The site considered here, on DNA-deoxyinosine glycosylase from Burkholderiales, poses a problem of mixed chemistry. Nonpolar side chains, positive charges and exposed backbone lie close together across helices and a strand, and a binder must repay the cost of removing water from whichever groups it covers. All structures and binding effects below are computed rather than measured.

Target sequence: MDRRIETLILGSFPGQASLNAAQYYAHKHNQFWRLMSAVLDCDLAALPYRARLGALLAHRIGLWDIIAHCERNGSLDSAIRNARHNDFALLKRRAPPLNKVCFNGKTAARCAPQFAGQGYAILLLPSSSPAFTVPFETKLASWRRIVAD

Starting binder: MDEEIEELLEKAMEMYLSGGPESEEFKELVEKLYKKLKEKADGNEEYRNRLAFVKKVFMPPYN

In silico complex, binder last:
């Protein structure tokens, strides 16, 4: 996580994209990169993965998958509750200017109350998963708020 | 955590993400959720966090 990020996007990391590859939203049909391309007015899908992260960072945006971190500890709900106190101390050290947290989908949004309690601005996003069948343009309207103040 | 509060929160979150915070059903759900959270927020961090979240996200800017 880069010290310059001001906005963090939290979501689930698909298991099929391989945890060893450590690539966010690598699944071919996930709409994340298409949505972010429209939000940033930049064809991110045409870039190698590392360059996509660089483009996000140029807009002070970081990615984090709290669910992948918590899955090895048993219950998702229990792991989310226990990890959050330690995560906030780490988050403030690693990204001091962070002030806005966006939650990609309902599962990630279950963490939002803890971030709200810490004073972060909160944005709930309709899931980038194609299984969440809301029209793309409807998702994009919400996702454009990632860069809005 | 109170089971009714968790059910209300899950339902409100689903309605919000499905494109619908303008419905009367959503507003009624959120008002009920807010009232229950306010009753329990004194002395419990989890309820205080949820109350802050509900006010900030589900009950914008005049709340």
């Amino acid at each position: 996580m880069d010290r310059r990020i001001e906005t963090l996007i939290l979501g689930s990391f698909p298991g099929q994209a391989s945890l060893n590859a450590a690539q966010y939203y690598a699944h071919k049909h996930n709409q994340f990169w298409r949505l972010m391309s429209a939000v940033l007015d930049c064809d991110l899908a045409a870039l190698p993965y590392r360059a996509r992260l660089g483009a996000l960072l140029a807009h002070r945006i970081g990615l984090w998958d709290i669910i992948a971190h918590c899955e090895r500890n048993g219950s998702l709900d229990s792991a989310i509750r226990n990890a959050r106190h330690n995560d906030f101390a780490l988050l403030k050290r690693r990204a001091p200017p962070l002030n806005k947290v966006c939650f990609n989908g309902k599962t990630a949004a279950r963490c939002a109350p803890q971030f709200a309690g810490q004073g972060y601005a909160i944005l709930l996003l309709p899931s980038s998963s194609p299984a969440f069948t809301v029209p793309f343009e409807t998702k994009l309207a919400s996702w454009r708020r990632i860069v809005a103040d | 955590m109170d089971e009714e509060i968790e059910e209300l929160l899950e339902k409100a979150m689903e309605m919000y993400l499905s494109g619908g915070p303008e419905s009367e059903e959503f507003k009624e759900l959120v008002e009920k959720l807010y009232k229950k959270l306010k009753e329990k927020a004194d002395g419990n961090e989890e309820y205080r966090n949820r109350l802050a979240f509900v006010k900030k996200v589900f009950m914008p800017p005049y709340n």

The binder has 63 residues and meets the target with helices 1 and 3. Every residue numbered above 63 here is the target's, and the rest are the binder's. Each mutant is compared with the parent sequence, the best design so far, which changes only when a mutant improves on it.

## Mutant 1: L17S, E45D, F53H, F58L

L17 rests against K106, L124, L125 and P126, and F53 against A112, P113, I122 and L124. E45 and F58 only graze the target. The predicted effect on binding is strongly negative. No reliable pose emerges, plausibly because two nonpolar contacts turn polar together.

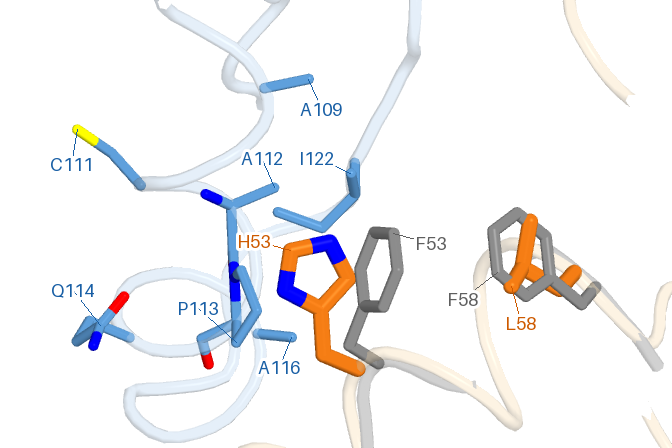
F53H and F58L laid onto the parent's pose near A112, P113 and I122, with old side chains gray, new ones orange and target residues blue. Each close-up shows one of several predicted models, with close polar atoms joined by dashes; the text follows the consensus of the predictions, so the two can differ.

## Mutant 2: E10Q, E14P, Y16K, F58L

E10 forms salt bridges with K106 and R110, and E14 with K106. Y16 lies on L124, which F58 brushes. Predicted affinity is sharply reduced. The binder shifts, and none of the new residues holds a contact. Lost charge pairing and a proline within helix 1 are both likely causes.

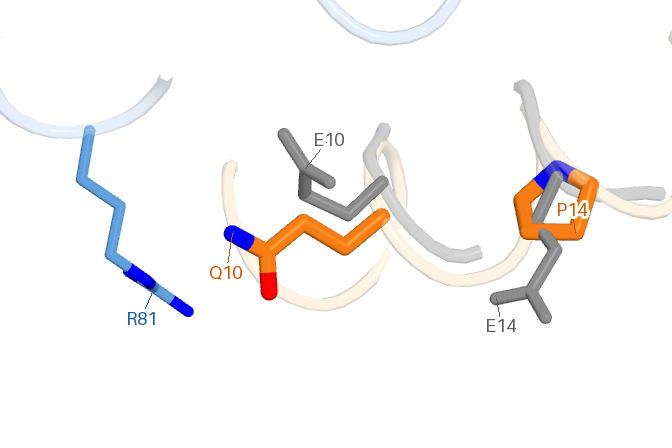
E10Q and E14P near R81, with the old binder laid onto the new pose.

## Mutant 3: E14W, N49D

E14 pairs with K106, while N49 touches P113 and Q114. This mutant is predicted to bind worse. D49 keeps P113 and pairs with R84, but W14 finds no stable partner, suggesting that the new salt bridge cannot replace what is lost.

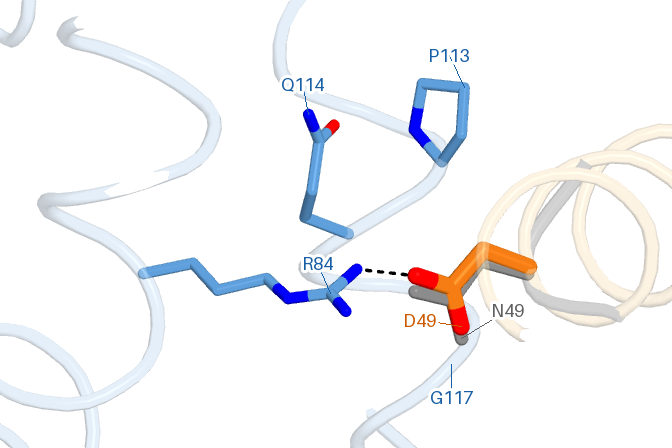
N49D beside R84, P113 and Q114.

## Mutant 4: E14D, S18W

E14 pairs with K106, and S18 hardly reaches F132. Of parent and mutant, the better predicted binder is the mutant, which becomes the parent sequence. D14 keeps the salt bridge and also presses against K106, W18 covers F132 and V134, and A52 now meets A116. Added packing with the charge preserved probably explains the gain, though neither mutation is tested alone.

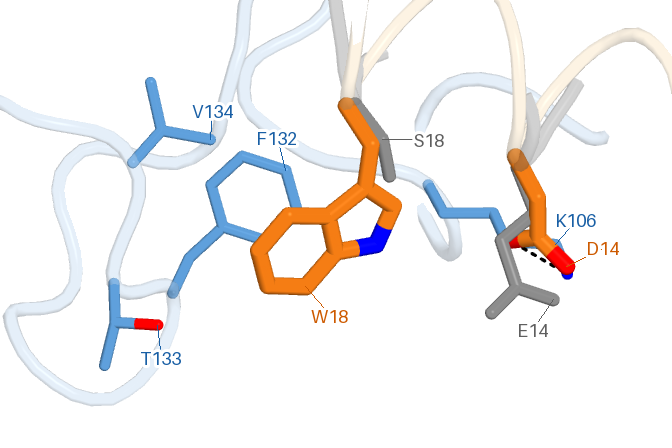
S18W and E14D with K106, F132 and V134.

## Mutant 5: E6M, E10T, M13L, L17M

E6 pairs with R81, and E10 with K106 and R110. M13 touches A109, and L17 touches K106, L124 and L125. Our model suggests that these mutations severely hinder recognition. The binder cannot be placed with confidence, perhaps because helix 1 loses two acids while its nonpolar face changes shape.

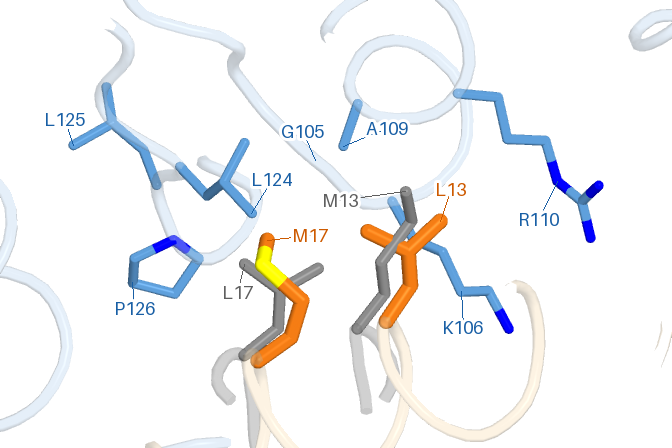
L17M and M13L near K106, A109 and L124.

## Mutant 6: L17Y, N49M

L17 sits against K106, L124 and L125, and N49 against P113 and Q114. The computed effect on binding is strongly negative. M49 adds G117. Y17 hydrogen-bonds to the G105 backbone and reaches F132 but leaves L124 and L125, while F53 loses I122. The ring may be too large for leucine's place.

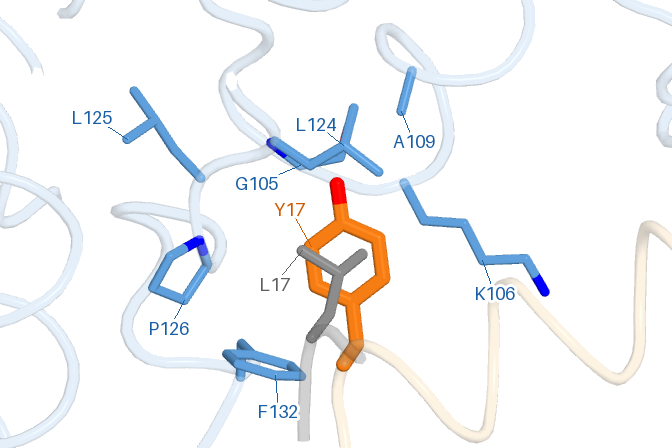
L17Y among G105, K106, P126 and F132.

## Mutant 7: W18Y, N49Y

W18 covers F132 and V134, and N49 meets P113 and Q114. Modelled affinity is reduced. Both tyrosines keep those partners, and Y49 adds G117 and a hydrogen bond to Q118. A52 loses A116, but the contacts offer no clear explanation.

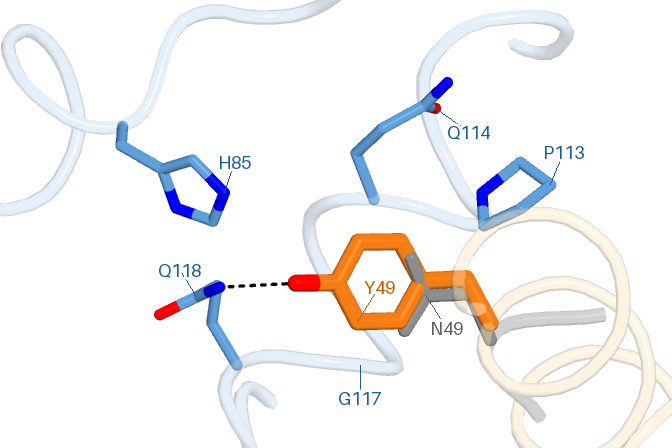
N49Y with P113, Q114, G117 and Q118.

## Mutant 8: E10Y, D14Q

Both acids pair with K106, and E10 also with R110. This mutant is expected to bind far worse. Y10 lies against both basic residues, and Q14 only skims K106. Neutral contact seems a poor substitute for complementary charge here.

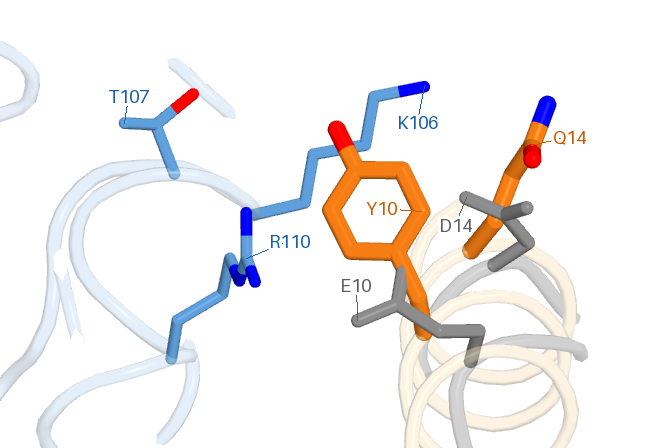
E10Y and D14Q facing K106 and R110.

## Mutant 9: N49H, F53I

N49 touches P113 and Q114, while F53 spans A112, P113, I122 and L124. Of the two sequences, the parent is the better predicted binder. H49 trades Q114 for G117, I53 trades L124 for A116, and K56 loses its hydrogen bond to the Y120 backbone. Isoleucine may lack the ring's reach.

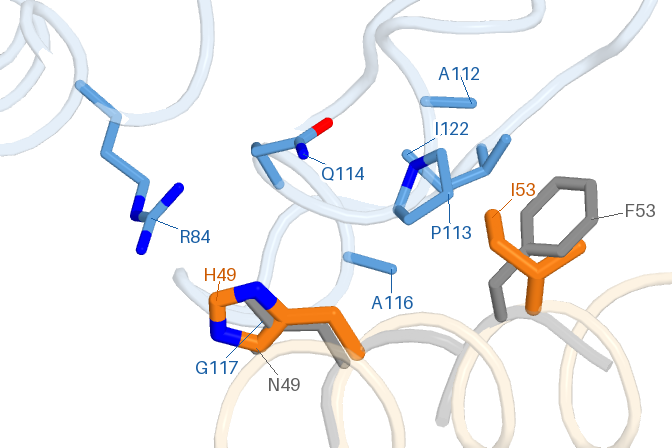
F53I and N49H near P113, A116, G117 and I122.

## Mutant 10: Y16L, F53S

Y16 contacts L124 and hydrogen-bonds to R145, and F53 covers the patch between P113 and L124. Modelling suggests that recognition suffers greatly. No dependable pose is found, probably because removing both rings takes away much of the nonpolar interface.

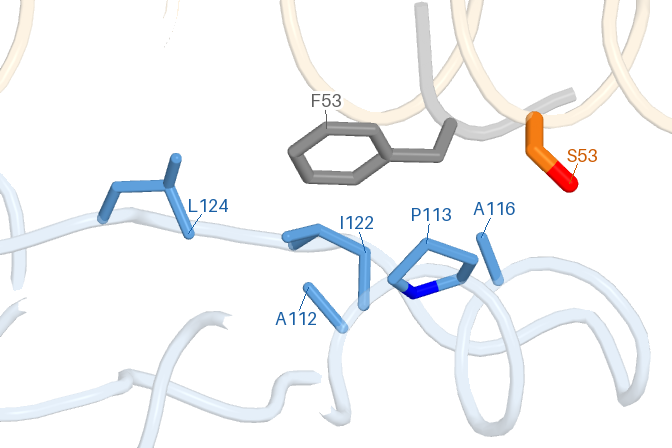
F53S with A112, P113, I122 and L124.

## Mutant 11: R50L, F53A

R50 leans on P113, close to the like-charged R81, and F53 stretches from P113 to L124. The predicted effect is strongly negative. Both new residues touch only P113, and M13 loses A109. Relief of repulsion and scattered new contacts apparently cannot offset the missing ring.

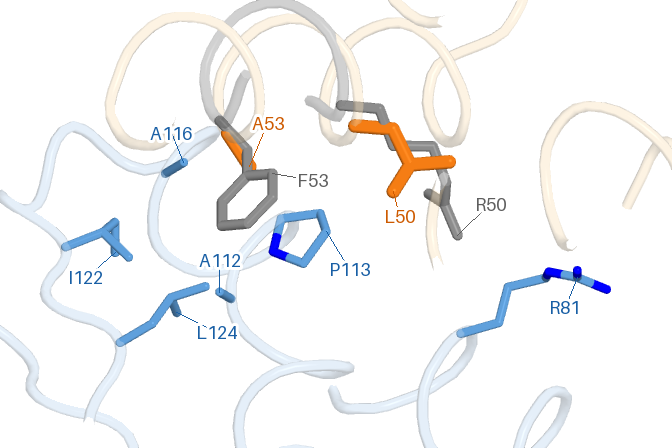
F53A and R50L with R81, P113, I122 and L124.

## Mutant 12: D14Y, F53M

D14 pairs with K106, and F53 touches both the target's helix and its strand. Computed affinity drops. Y14 has no lasting partner, M53 meets only the helix at A112, P113 and A116, and K56 loses its backbone hydrogen bond. The lost charge and the lost strand contacts could both contribute.

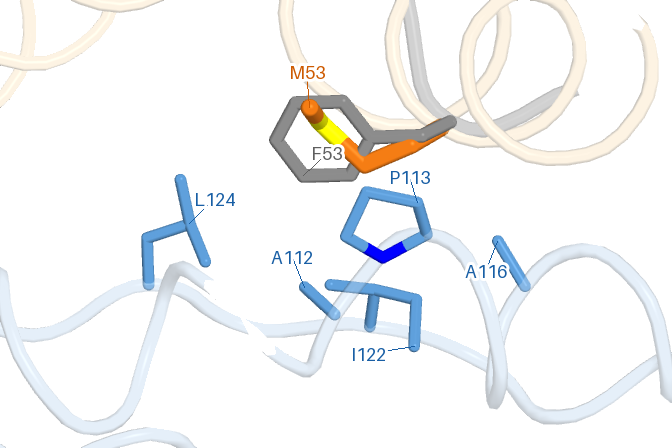
F53M near A112, P113 and A116.

## Mutant 13: L17H, A52M

L17 contacts K106, L124 and L125, and A52 contacts A116. The mutant is predicted to bind much worse. M52 retains A116, while H17 leaves K106, adds P126 and F132, and hydrogen-bonds to the L125 backbone. Burying a polar ring may cost more than that bond returns.

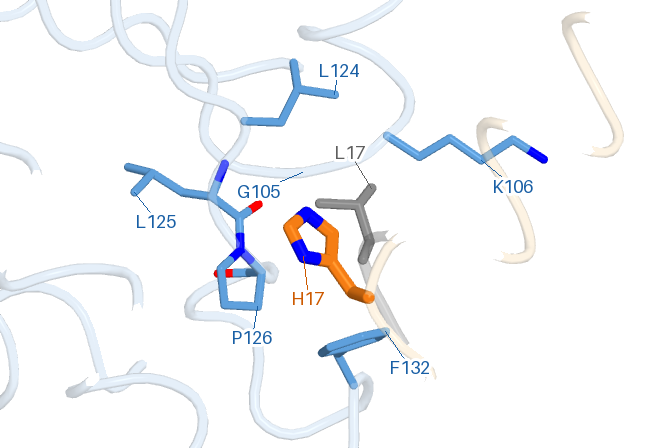
L17H among L124, L125, P126 and F132.

## Mutant 14: M13I, W18E, K55R, F58K

M13 touches A109, W18 covers F132 and V134, K55 has no consistent partner, and F58 grazes L124. Of parent and mutant, the mutant is the better predicted binder, so all four mutations enter the parent sequence.

I13 reaches both A109 and L124, and K56 settles against A116 and Y120. E18 makes only faint contact, R55 and K58 make no steady contact, and V57 leaves I122 and L124. The packing by I13 and K56 may outweigh these losses, but no single mutation can take the credit.

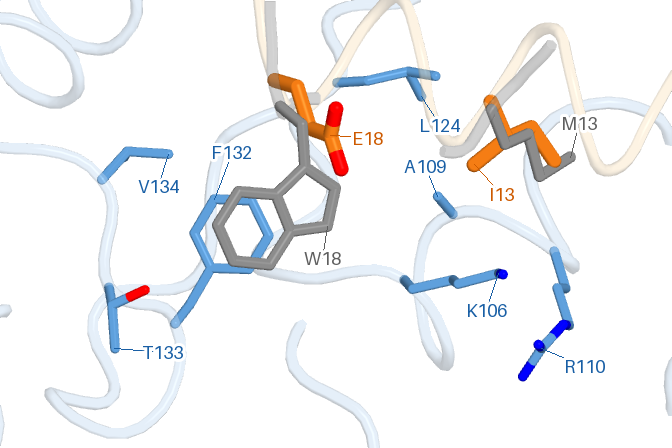
M13I and W18E with A109, L124, F132 and V134.

## Mutant 15: E6D, E10K, Y16R, R50A

E6 now has no regular partner, E10 pairs with K106 and R110, Y16 touches L124, and R50 touches P113. Our model suggests that these changes hinder recognition. K10 sits near R110 and R16 near R145, so repulsion is a likely cause. D6 and A50 scarcely meet the target.

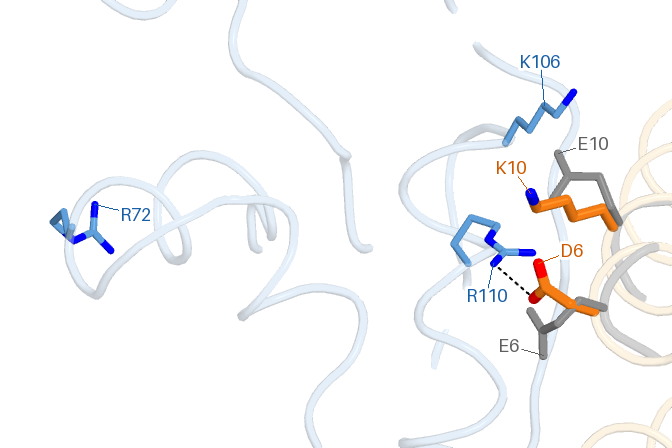
E10K and E6D near R72, K106 and R110.

## Mutant 16: L9Y, R50N

L9 brushes P113, while R50 rests on it. The modelled effect on binding is strongly negative. The roles reverse, with Y9 against P113 and N50 almost out of reach, an exchange that does not explain so large a loss.

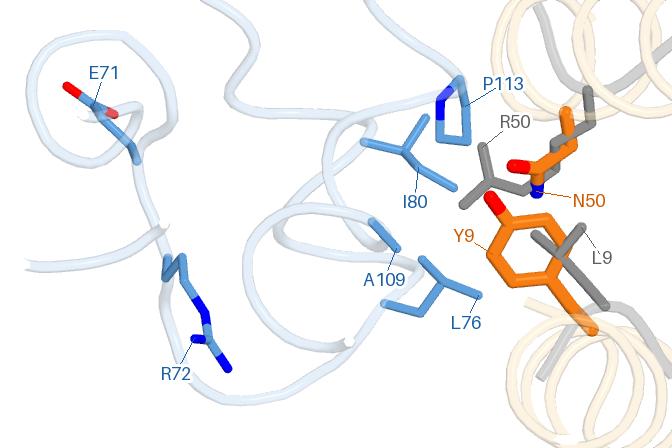
R50N and L9Y with R72, I80, A109 and P113.

## Mutant 17: Y16F, P21E, F53L, K56W

Y16 and F53 share L124, and P21 grazes R145. K56 lies along A116, G119 and Y120, hydrogen-bonding to the G119 backbone. Predicted affinity falls steeply. F16 keeps L124, E21 pairs with R145, and W56 bonds to the Y120 backbone, but L53 misses L124. That gap may matter, although the contacts alone hardly account for the size of the fall.

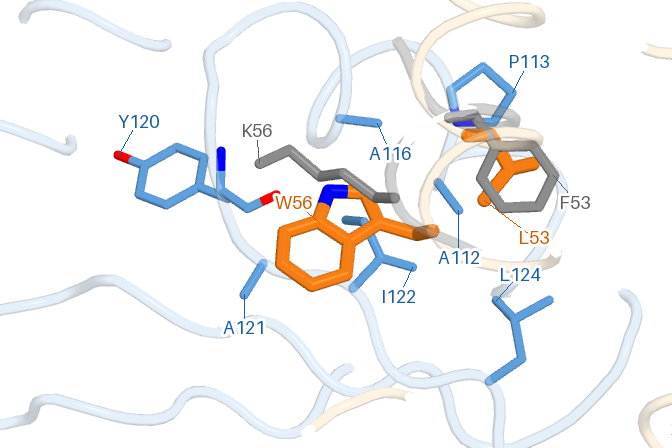
K56W and F53L near P113, Y120, I122 and L124.

## Mutant 18: L51Y, K56Q

L51 has no stable target contact, and K56 bonds to the G119 backbone. The mutant is predicted to bind about equally well, so the parent sequence stays. Y51 also finds no partner, while Q56 hydrogen-bonds to the backbone of Y120 and I122, apparently an even trade.

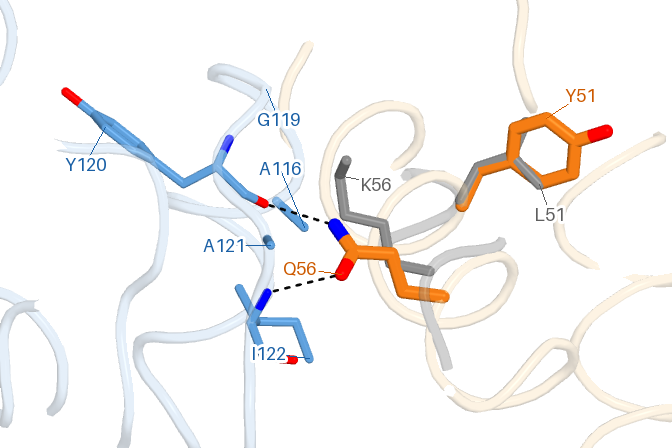
K56Q and L51Y with G119, Y120 and I122.

## What the target wants

The best design comes from mutant 14. It carries M13I, E14D, S18E, K55R and F58K, has a confidently modelled interface, and is predicted to bind far better than the starting binder.

Final binder: MDEEIEELLEKAIDMYLEGGPESEEFKELVEKLYKKLKEKADGNEEYRNRLAFVRKVKMPPYN

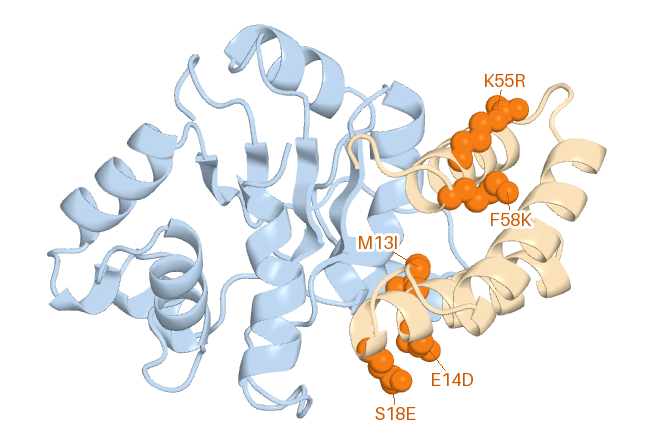
The final complex, with the target pale blue, the binder pale orange and side chains that differ from the start as orange spheres.

Every mutant combines several mutations, so preferences at single positions are inferences. On helix 1, the predictions favor acids at positions 10 and 14 to meet the basic patch of K106 and R110. Beside them, they favor I13, Y16 and L17 gathered around the target's L124.

On helix 3, they favor phenylalanine at 53, spanning A112, P113, I122 and L124, with N49 and R50 against P113 and A52 against A116. Position 56 appears to accept lysine or glutamine as a hydrogen-bond donor to the target's backbone. The bulky rings at 18 and 58 seem dispensable.

The predictions argue against neutral or positive residues in place of the two acids, polar or aromatic residues at 17, and smaller or aliphatic ones at 53. They also warn against counting on a new hydrogen bond or salt bridge when it comes at the expense of these central contacts.